Minibinder design against a PemK/MazF family toxin

The target, a type II toxin-antitoxin system PemK/MazF family toxin, had this sequence: MYEFGEVINAEVQFTDTFETKIRPAVVLFEELGNIVIIGITSNLEMKGIPLTKKEGAIKDSVIKLNYIFTISEKMVKKSLFNLSKEKKKILFDEITKRLRIN

The starting binder, 93 residues long, had this sequence: GESAFEAMVEKMAQKMSDEELEKMFERAAERRNYALLLLPGLVRAYVELNLEDPKGKPFSGGFSAKEYKKFAARLSRAARRAFEKMRRRRARQ

Predicted complex (target, then binder):
């Protein structure tokens, strides 16, 4: 069972050959065997929320607010760590800023 | 902030019918409004984040955790109905 702000490694399918690569991501929520995640990149020039090695990342990284997608729970390879409460609230606030009903 | 999120969600719960919520999700899907499509999960995450913290902020708008969970369920049902309706339209085309 995966929780909001849990950092995972997951297999993500990129090519027509059905090859996969393991990539880090942050869990947003789990629903009926599927997991909605937000991607992490080591490209520090991309906009997003910083995630540092001291916080648990392998490299200094950025949580990419525009890379949200759904994977099967079966594609999760490893749970790495949980974001701090402070970082979870920053992530939540940044996602909710994009809510525009009107 | 969190108080703006609470105010928005509570207003939606009080003022929008299930049919209006369904239409909202249809438009969000058509326009690729990903933040809005995440709303059911965001409401659930909000409750969990605040309930799991012994020093968490009280809900400022007066809704209980139970009321937020009920509204999250309404949102999830509306989203499912919107996506099923859209899927059936594509199958007929």
């Amino acid at each position: 069972m995966y929780e909001f702000g849990e950092v995972i490694n997951a297999e993500v399918q990129f090519t027509d050959t059905f090859e996969t690569k393991i990539r880090p991501a942050v869990v947003l929520f789990e629903e009926l065997g599927n997991i909605v995640i937000i991607g992490i990149t080591s490209n520090l020039e991309m906009k997003g929320i910083p995630l540092t090695k001291k916080e648990g990342a392998i490299k200094d990284s950025v949580i990419k607010l525009n890379y949200i997608f759904t994977i099967s729970e079966k594609m999760v390879k490893k749970s790495l760590f949980n974001l701090s409460k402070e970082k979870k609230k920053i992530l939540f606030d940044e996602i909710t800023k994009r809510l525009r009903i009107n | 902030g969190e108080s703006a999120f609470e105010a928005m969600v509570e207003k939606m719960a009080q003022k929008m019918s299930d049919e209006e919520l369904e239409k909202m999700f249809e438009r969000a899907a058509e326009r690729r409004n990903y933040a809005l499509l995440l709303l059911p999960g965001l409401v659930r995450a909000y409750v969990e984040l605040n309930l799991e913290d012994p020093k968490g902020k009280p809900f400022s708008g007066g809704f209980s955790a139970k009321e937020y969970k009920k509204f999250a369920a309404r949102l999830s049902r509306a989203a499912r109905r919107a996506f099923e309706k859209m899927r059936r339209r594509r199958a007929r085309q």

The site combined a helical stretch of the target (Lys85 to Arg98), the tail after it (Leu99, Ile101) and a strand surface that included Leu28, Phe29 and Ile68. The starting binder met it mainly with its third helix, helped by its first. All structures and outcomes here were computed, and none was measured in an assay. Each step mutated the best binder so far, called the reference, and was compared with it.

The modeled complex suggested that isoleucine in place of Ala35, in the binder's third helix, greatly tightened binding. Both side chains rested on the target's Arg98 and Leu99, so the larger, branched one probably filled the same space more fully. Elsewhere, the binder's Arg44 gained a hydrogen bond to the backbone of target Glu30, while its Leu42 left target Leu99. This design became the reference.

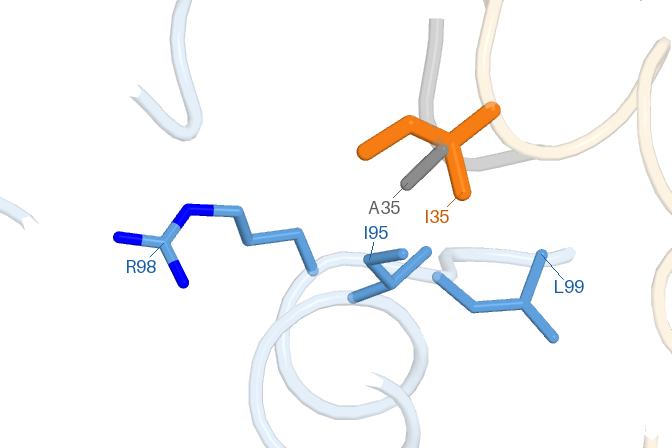
Isoleucine in place of Ala35 near target Ile95, Arg98 and Leu99, with the old side chain gray, the new one orange and target residues blue. The close-ups each come from a single predicted structure, whose polar contacts are dashed; the text goes by what most predictions agree on, which may be fewer bonds.

With isoleucine in place of Leu42 and tyrosine in place of Arg44, both in the third helix, predicted binding got much worse. Ile42 kept the leucine's contacts with target Phe92 and Ile95, but Tyr44 lost the bond to Glu30 and found no stable partner. The binder's Glu48 also came near the like charge of target Glu3. Neither mutation was tested alone, and both were dropped.

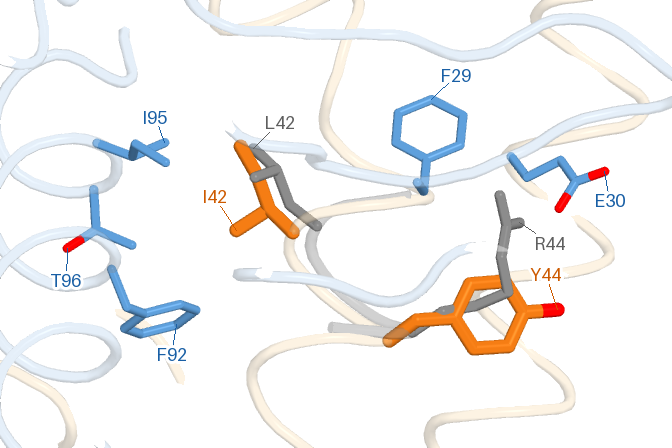
Isoleucine in place of Leu42 and tyrosine in place of Arg44, with target Phe29, Glu30, Phe92 and Ile95.

With arginine in place of Lys55, in a binder loop, the computed affinity was about that of the reference. The lysine had no lasting contact with the target, and the arginine only grazed its Lys85. Exchanging positive side chains at the rim apparently mattered little, and the lysine stayed.

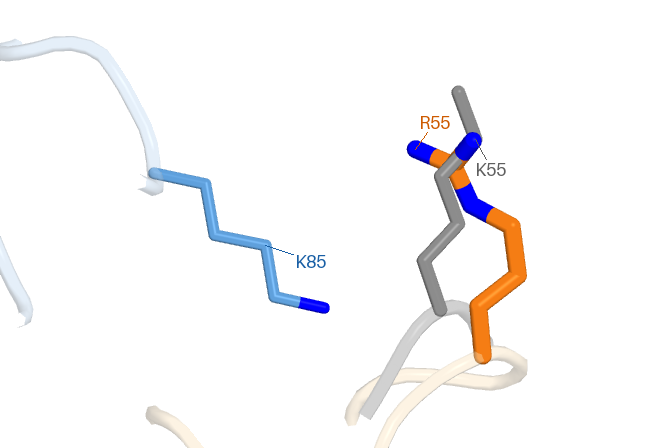
Arginine in place of Lys55, with target Lys85.

Within the third helix, phenylalanine in place of Leu38 together with glutamate in place of Leu49 decreased the predicted affinity. Phe38 added target Val36 to the leucine's contacts with Phe29 and Ile68. Glu49 formed a salt bridge with target Lys88 but gave up packing against Phe4 and Phe92, and the binder's Phe5 slipped off target Thr96 and Leu99. The new charge pair may not have repaid the lost hydrophobic contact, though either mutation could have been responsible. Neither was kept.

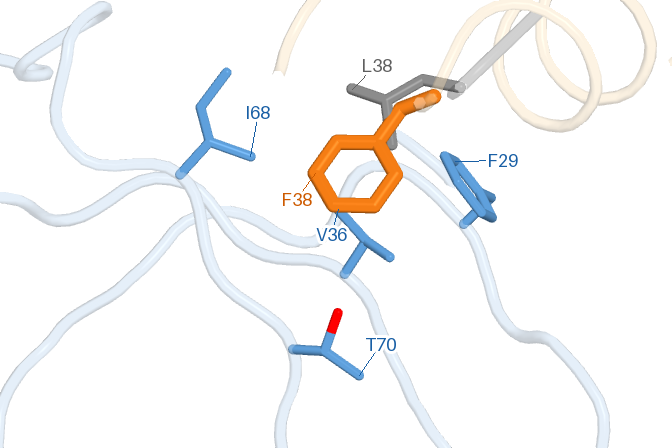
Phenylalanine in place of Leu38, with target Phe29, Val36, Ile68 and Thr70.

The model suggested that phenylalanine in place of Tyr46, also in the third helix, tightened binding. Either ring lay against target Phe92, and the binder's Met12 now reached target Ile101. The mutation removed only a hydroxyl, which may have been poorly accommodated in such nonpolar surroundings. The design with Ile35 and Phe46 became the reference.

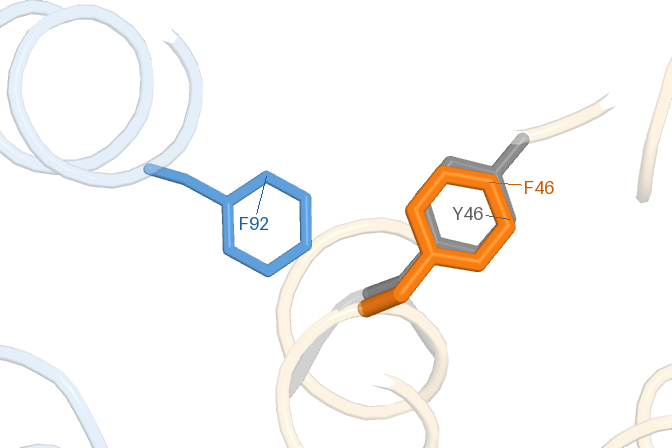
Phenylalanine in place of Tyr46, with target Phe92.

When it came to tyrosine in place of Met12, in the first helix, modeled binding got worse. Both residues touched target Ile101, so the contacts offered no clear cause. A rigid ring might have fitted less easily than flexible methionine, which was retained.

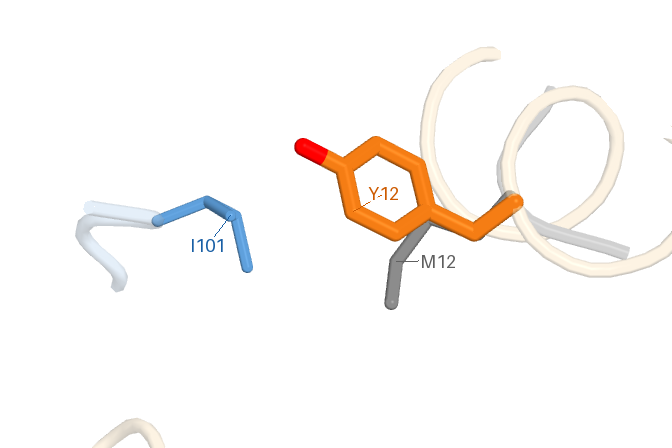
Tyrosine in place of Met12, with target Ile101.

For asparagine in place of Phe5, in the first helix, combined with methionine in place of Ile35, the predicted affinity was far lower. In the reference, Phe5 covered target Phe92, Thr96 and Leu99, while Ile35 sat against Ile95, Arg98 and Leu99. The variant could not be placed on the target reliably, so no new contacts could be read. Disturbing both hydrophobic anchors at once was a plausible cause, and the pair was discarded.

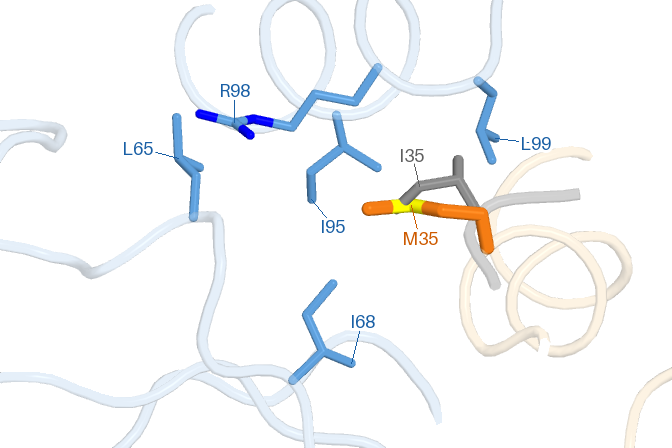
Methionine in place of Ile35, with target Ile68, Ile95, Arg98 and Leu99.

Valine in place of Phe5, along with glycine in place of Ala45 in the third helix, sharply decreased the computed affinity. Again the binder's position was uncertain. Valine had less reach than the ring it replaced, while glycine removed the methyl that had touched target Phe4 and tends to weaken helices. This step could not separate those effects, and the reference stood.

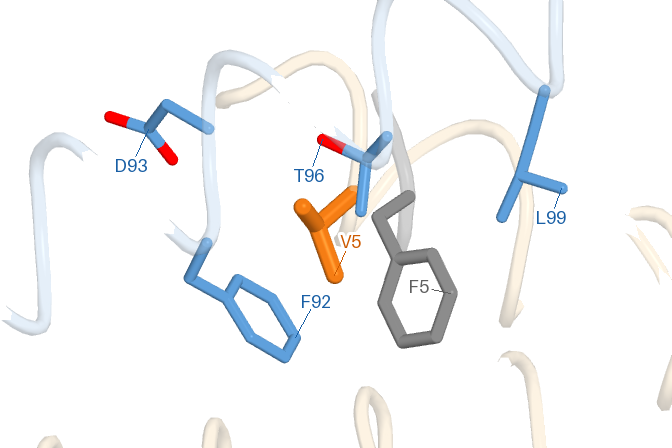
Valine in place of Phe5, with target Phe92, Asp93, Thr96 and Leu99.

The modeled complex indicated that leucine in place of Arg31, in the second helix, with tyrosine in place of Leu36, in the third, greatly loosened binding. Arg31 had only brushed target Asn102, and Leu31 made no lasting contact. Leu36 had packed against target Leu99 and Ile101, whereas Tyr36 kept only Leu99. The binder's Met8 also left Leu99, and its Asn33 lost a hydrogen bond to the backbone of target Arg100. Both mutations were set aside.

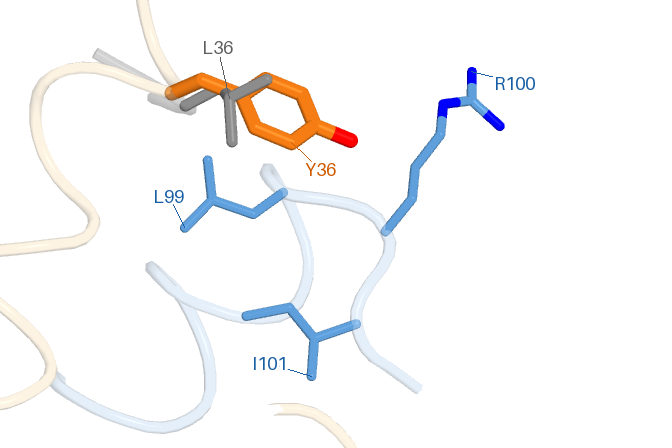
Tyrosine in place of Leu36, with target Leu99, Arg100 and Ile101.

With tyrosine in place of Leu36 alone, predicted binding also got much worse. The tyrosine had no stable target contact, the same Met8 and Asn33 interactions disappeared, and the binder's Glu48 lost a hydrogen bond to the backbone of target Phe4. This mutation was therefore enough for a large loss, probably because a bulky, polar-tipped ring could not nest against the target's tail as leucine did. Leu36 stayed.

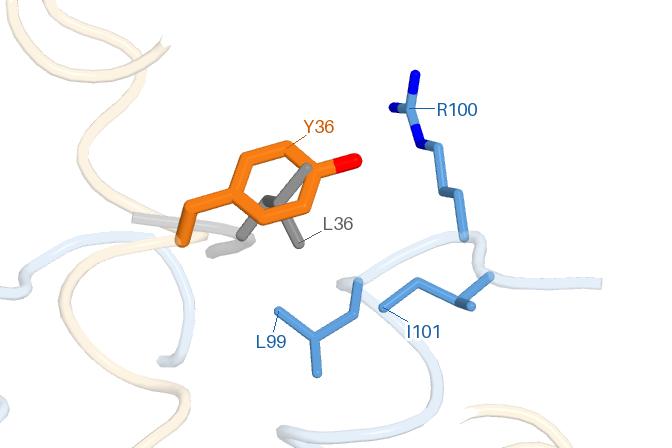
Tyrosine in place of Leu36 as a single mutation, with target Leu99, Arg100 and Ile101.

With methionine in place of Leu38, the expected affinity was lower than that of the reference. Methionine kept target Phe29 and Ile68 and traded Val36 for Leu28. The longer chain may have fitted the strand surface less well, although the contacts alone did not show why. It was not carried forward.

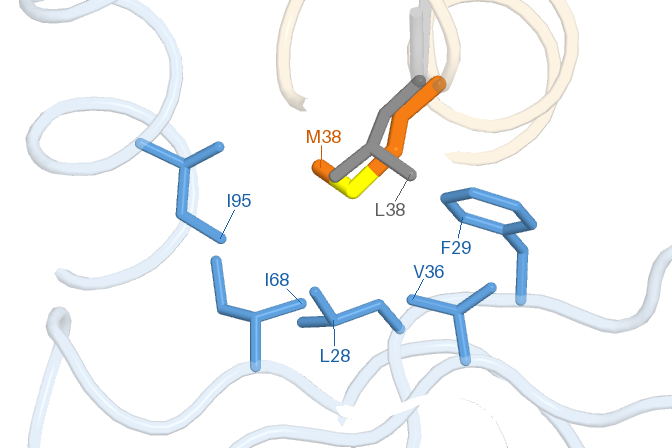
Methionine in place of Leu38, with target Leu28, Phe29, Val36 and Ile68.

Within the binder, serine in place of Ile35 greatly decreased the predicted affinity. Serine hydrogen-bonded to the backbone of target Arg98 and still touched Leu99, but lost the packing against Ile95 and Arg98. The binder's Met8 and Leu36 also left target Leu99, and its Met12 left Ile101. Together with the earlier gain over alanine, this suggested that nonpolar bulk was worth more here than a hydrogen bond. Ile35 remained.

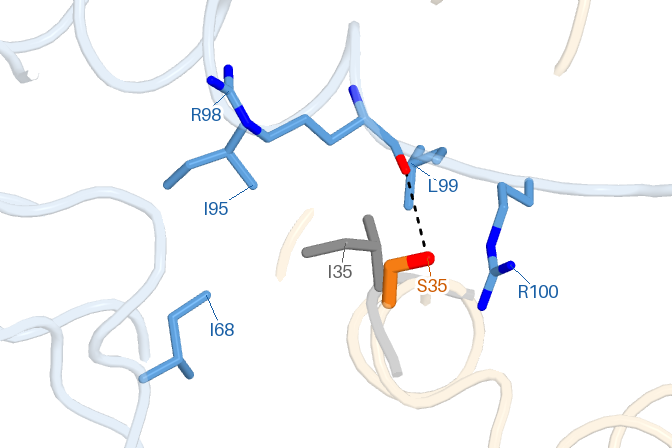
Serine in place of Ile35, with target Ile95, Arg98 and Leu99.

The model suggested that glutamine in place of Glu52, at the end of the third helix, left binding about unchanged. Glutamate had made a salt bridge with target Lys88 and a backbone hydrogen bond to Lys85, but lay near the like-charged Glu3. Glutamine simply hydrogen-bonded to Lys88. Lost attraction and relieved repulsion may have canceled, and the reference was kept.

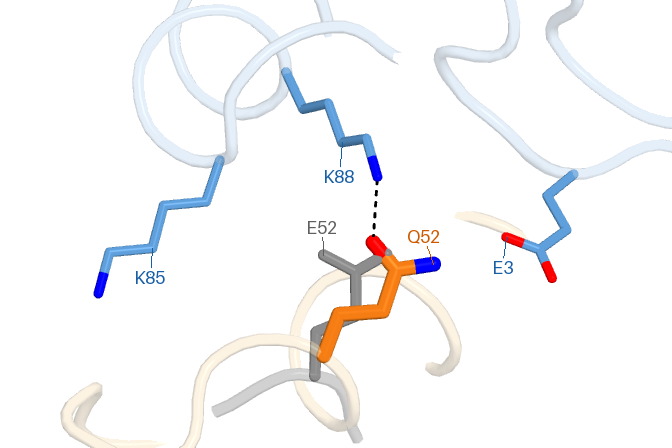
Glutamine in place of Glu52, with target Glu3, Lys85 and Lys88.

As for phenylalanine in place of both Met12 and Leu38, computed binding got worse. Phe12 still touched target Ile101, and Phe38 met Phe29, Val36 and Ile68 just as leucine had. The rings added bulk without new partners, echoing the earlier losses with aromatics at these positions, but their separate effects were unknown. Neither was adopted.

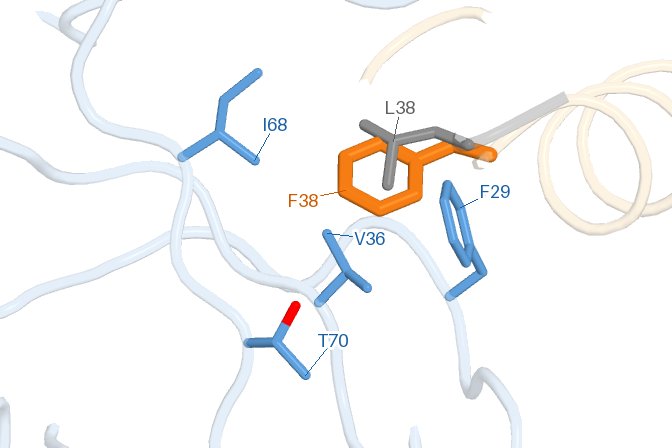
Phenylalanine in place of Leu38, with target Phe29, Val36, Ile68 and Thr70.

With arginine in place of Asn33, in the loop before the third helix, the predicted affinity was far lower. The hydrogen bond to the backbone of target Arg100 survived, so the contacts did not account for the loss. A long positive side chain might have been unwelcome near target Arg98 and Arg100, or asparagine might have helped shape the loop. Asn33 was retained.

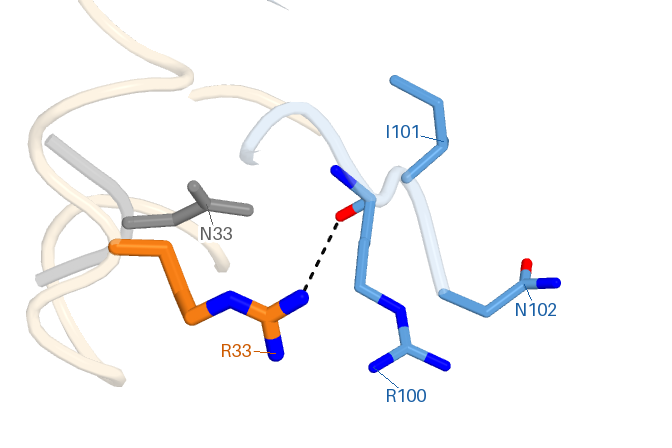
Arginine in place of Asn33, with target Arg100, Ile101 and Asn102.

Valine in place of Phe5, this time alone, greatly decreased the modeled affinity. As with the earlier variants at this position, no dependable binding arrangement emerged. The Ala45 mutation was thus not needed for such a loss. A large ring spanning target Phe92, Thr96 and Leu99 seemed important for seating the binder, and it stayed.

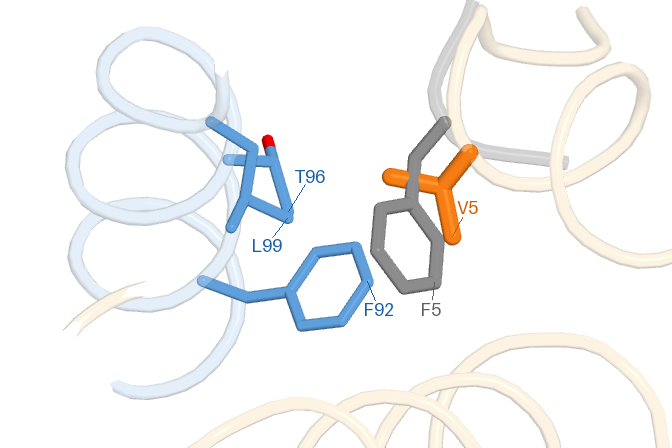
Valine in place of Phe5 as a single mutation, with target Phe92, Thr96 and Leu99.

The modeled complex suggested that histidine in place of Tyr34 with alanine in place of Leu38, both in the third helix, tightened binding. Tyr34 had made no stable target contact. His34 packed against target Ile68, Phe69 and Thr70 and hydrogen-bonded to both the backbone and side chain of Thr70. Ala38 touched target Leu28 and Val36, giving up Phe29 and Ile68.

The binder also shifted, bringing its Ile35 onto target Ile68, its Pro40 onto Phe29 and its Leu42 onto Phe4, while its Met12 left Ile101 and its Glu48 lost the bond to Phe4. The small alanine may have let histidine approach the strand, but neither mutation was isolated. Both entered the new reference.

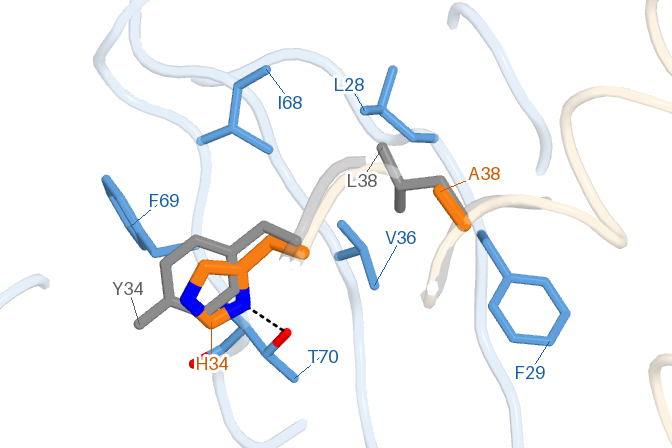
Histidine in place of Tyr34 and alanine in place of Leu38, with the old binder laid onto the new pose and target Leu28, Val36, Ile68, Phe69 and Thr70.

With isoleucine in place of Glu2, in the first helix, and histidine in place of Leu37, in the third, predicted binding got much worse. Glu2 had no steady partner in this reference, and Ile2 only skimmed target Phe92 and Asp93. His37, like leucine, lightly touched target Phe29, Val36 and Thr70. The clearer losses lay elsewhere, as the binder's Ile35 left target Ile95, its Ala79 left Phe29 and its Phe83 left Glu31. Which mutation caused this was unclear, and both were dropped.

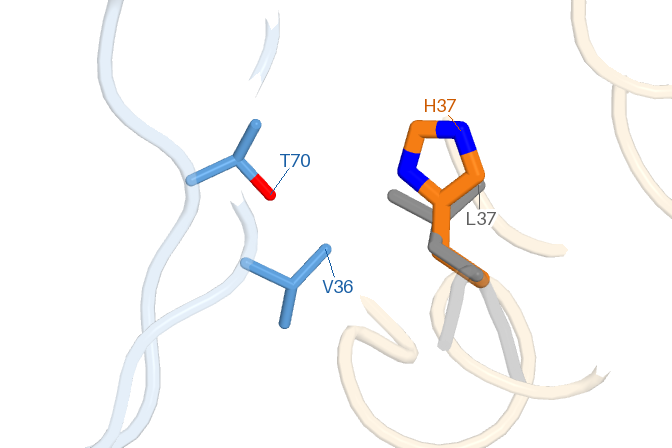
Histidine in place of Leu37, with target Val36 and Thr70.

With tryptophan in place of Ala38, the computed affinity was far lower than that of the reference. Where alanine had touched target Leu28 and Val36, tryptophan lay against Phe29, Val36 and Ile68. The binder shifted, and its His34 lost the packing against Ile68 and Phe69 and the hydrogen bond to the Thr70 backbone. The large ring probably held the helix away from the strand, so Ala38 stayed.

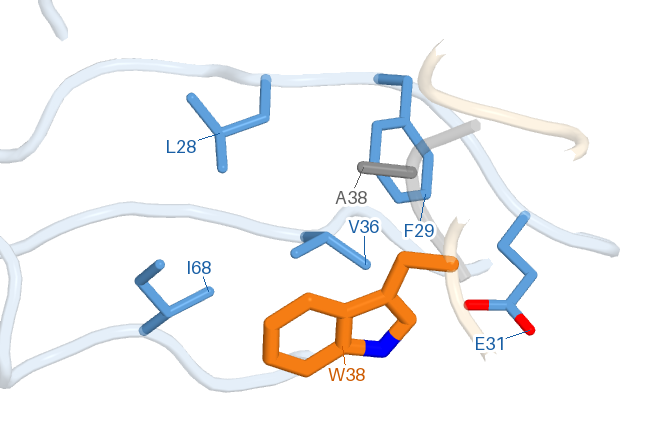
Tryptophan in place of Ala38, with target Leu28, Phe29, Val36 and Ile68.

The best design overall carried His34, Ile35, Ala38 and Phe46. Its interface was modeled with confidence, and it was predicted to bind far better than the starting binder.

Its sequence was: GESAFEAMVEKMAQKMSDEELEKMFERAAERRNHILLALPGLVRAFVELNLEDPKGKPFSGGFSAKEYKKFAARLSRAARRAFEKMRRRRARQ

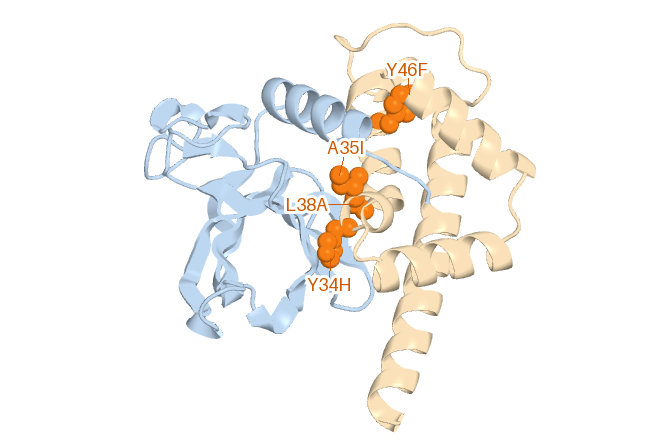
The final complex, with the target pale blue, the binder pale orange and the side chains that differed from the start as orange spheres.

The predictions favored a well-fitted hydrophobic face against the target's Phe92, Ile95, Leu99 and Ile101. On the binder, this meant a large ring at position 5, isoleucine at 35, leucine at 36 and phenylalanine over tyrosine at 46, supported by Met8, Leu42, Ala45 and Leu49. At the target's strands they favored histidine at binder position 34, bonded to Thr70, paired with a small residue at 38. Asparagine was preferred to arginine at 33, beside the backbone of target Arg100.

Around this core, the binder's Glu48 and Asp53 paired with target Lys88 and Lys89, and its fourth helix covered target Phe29, Glu31 and Leu32, though no step mutated those binder residues. Conservative changes at binder positions 52 and 55 made little difference. The predictions argued against shrinking Phe5, making position 35 small and polar, putting tyrosine at 12 or 36, and adding bulk at 38.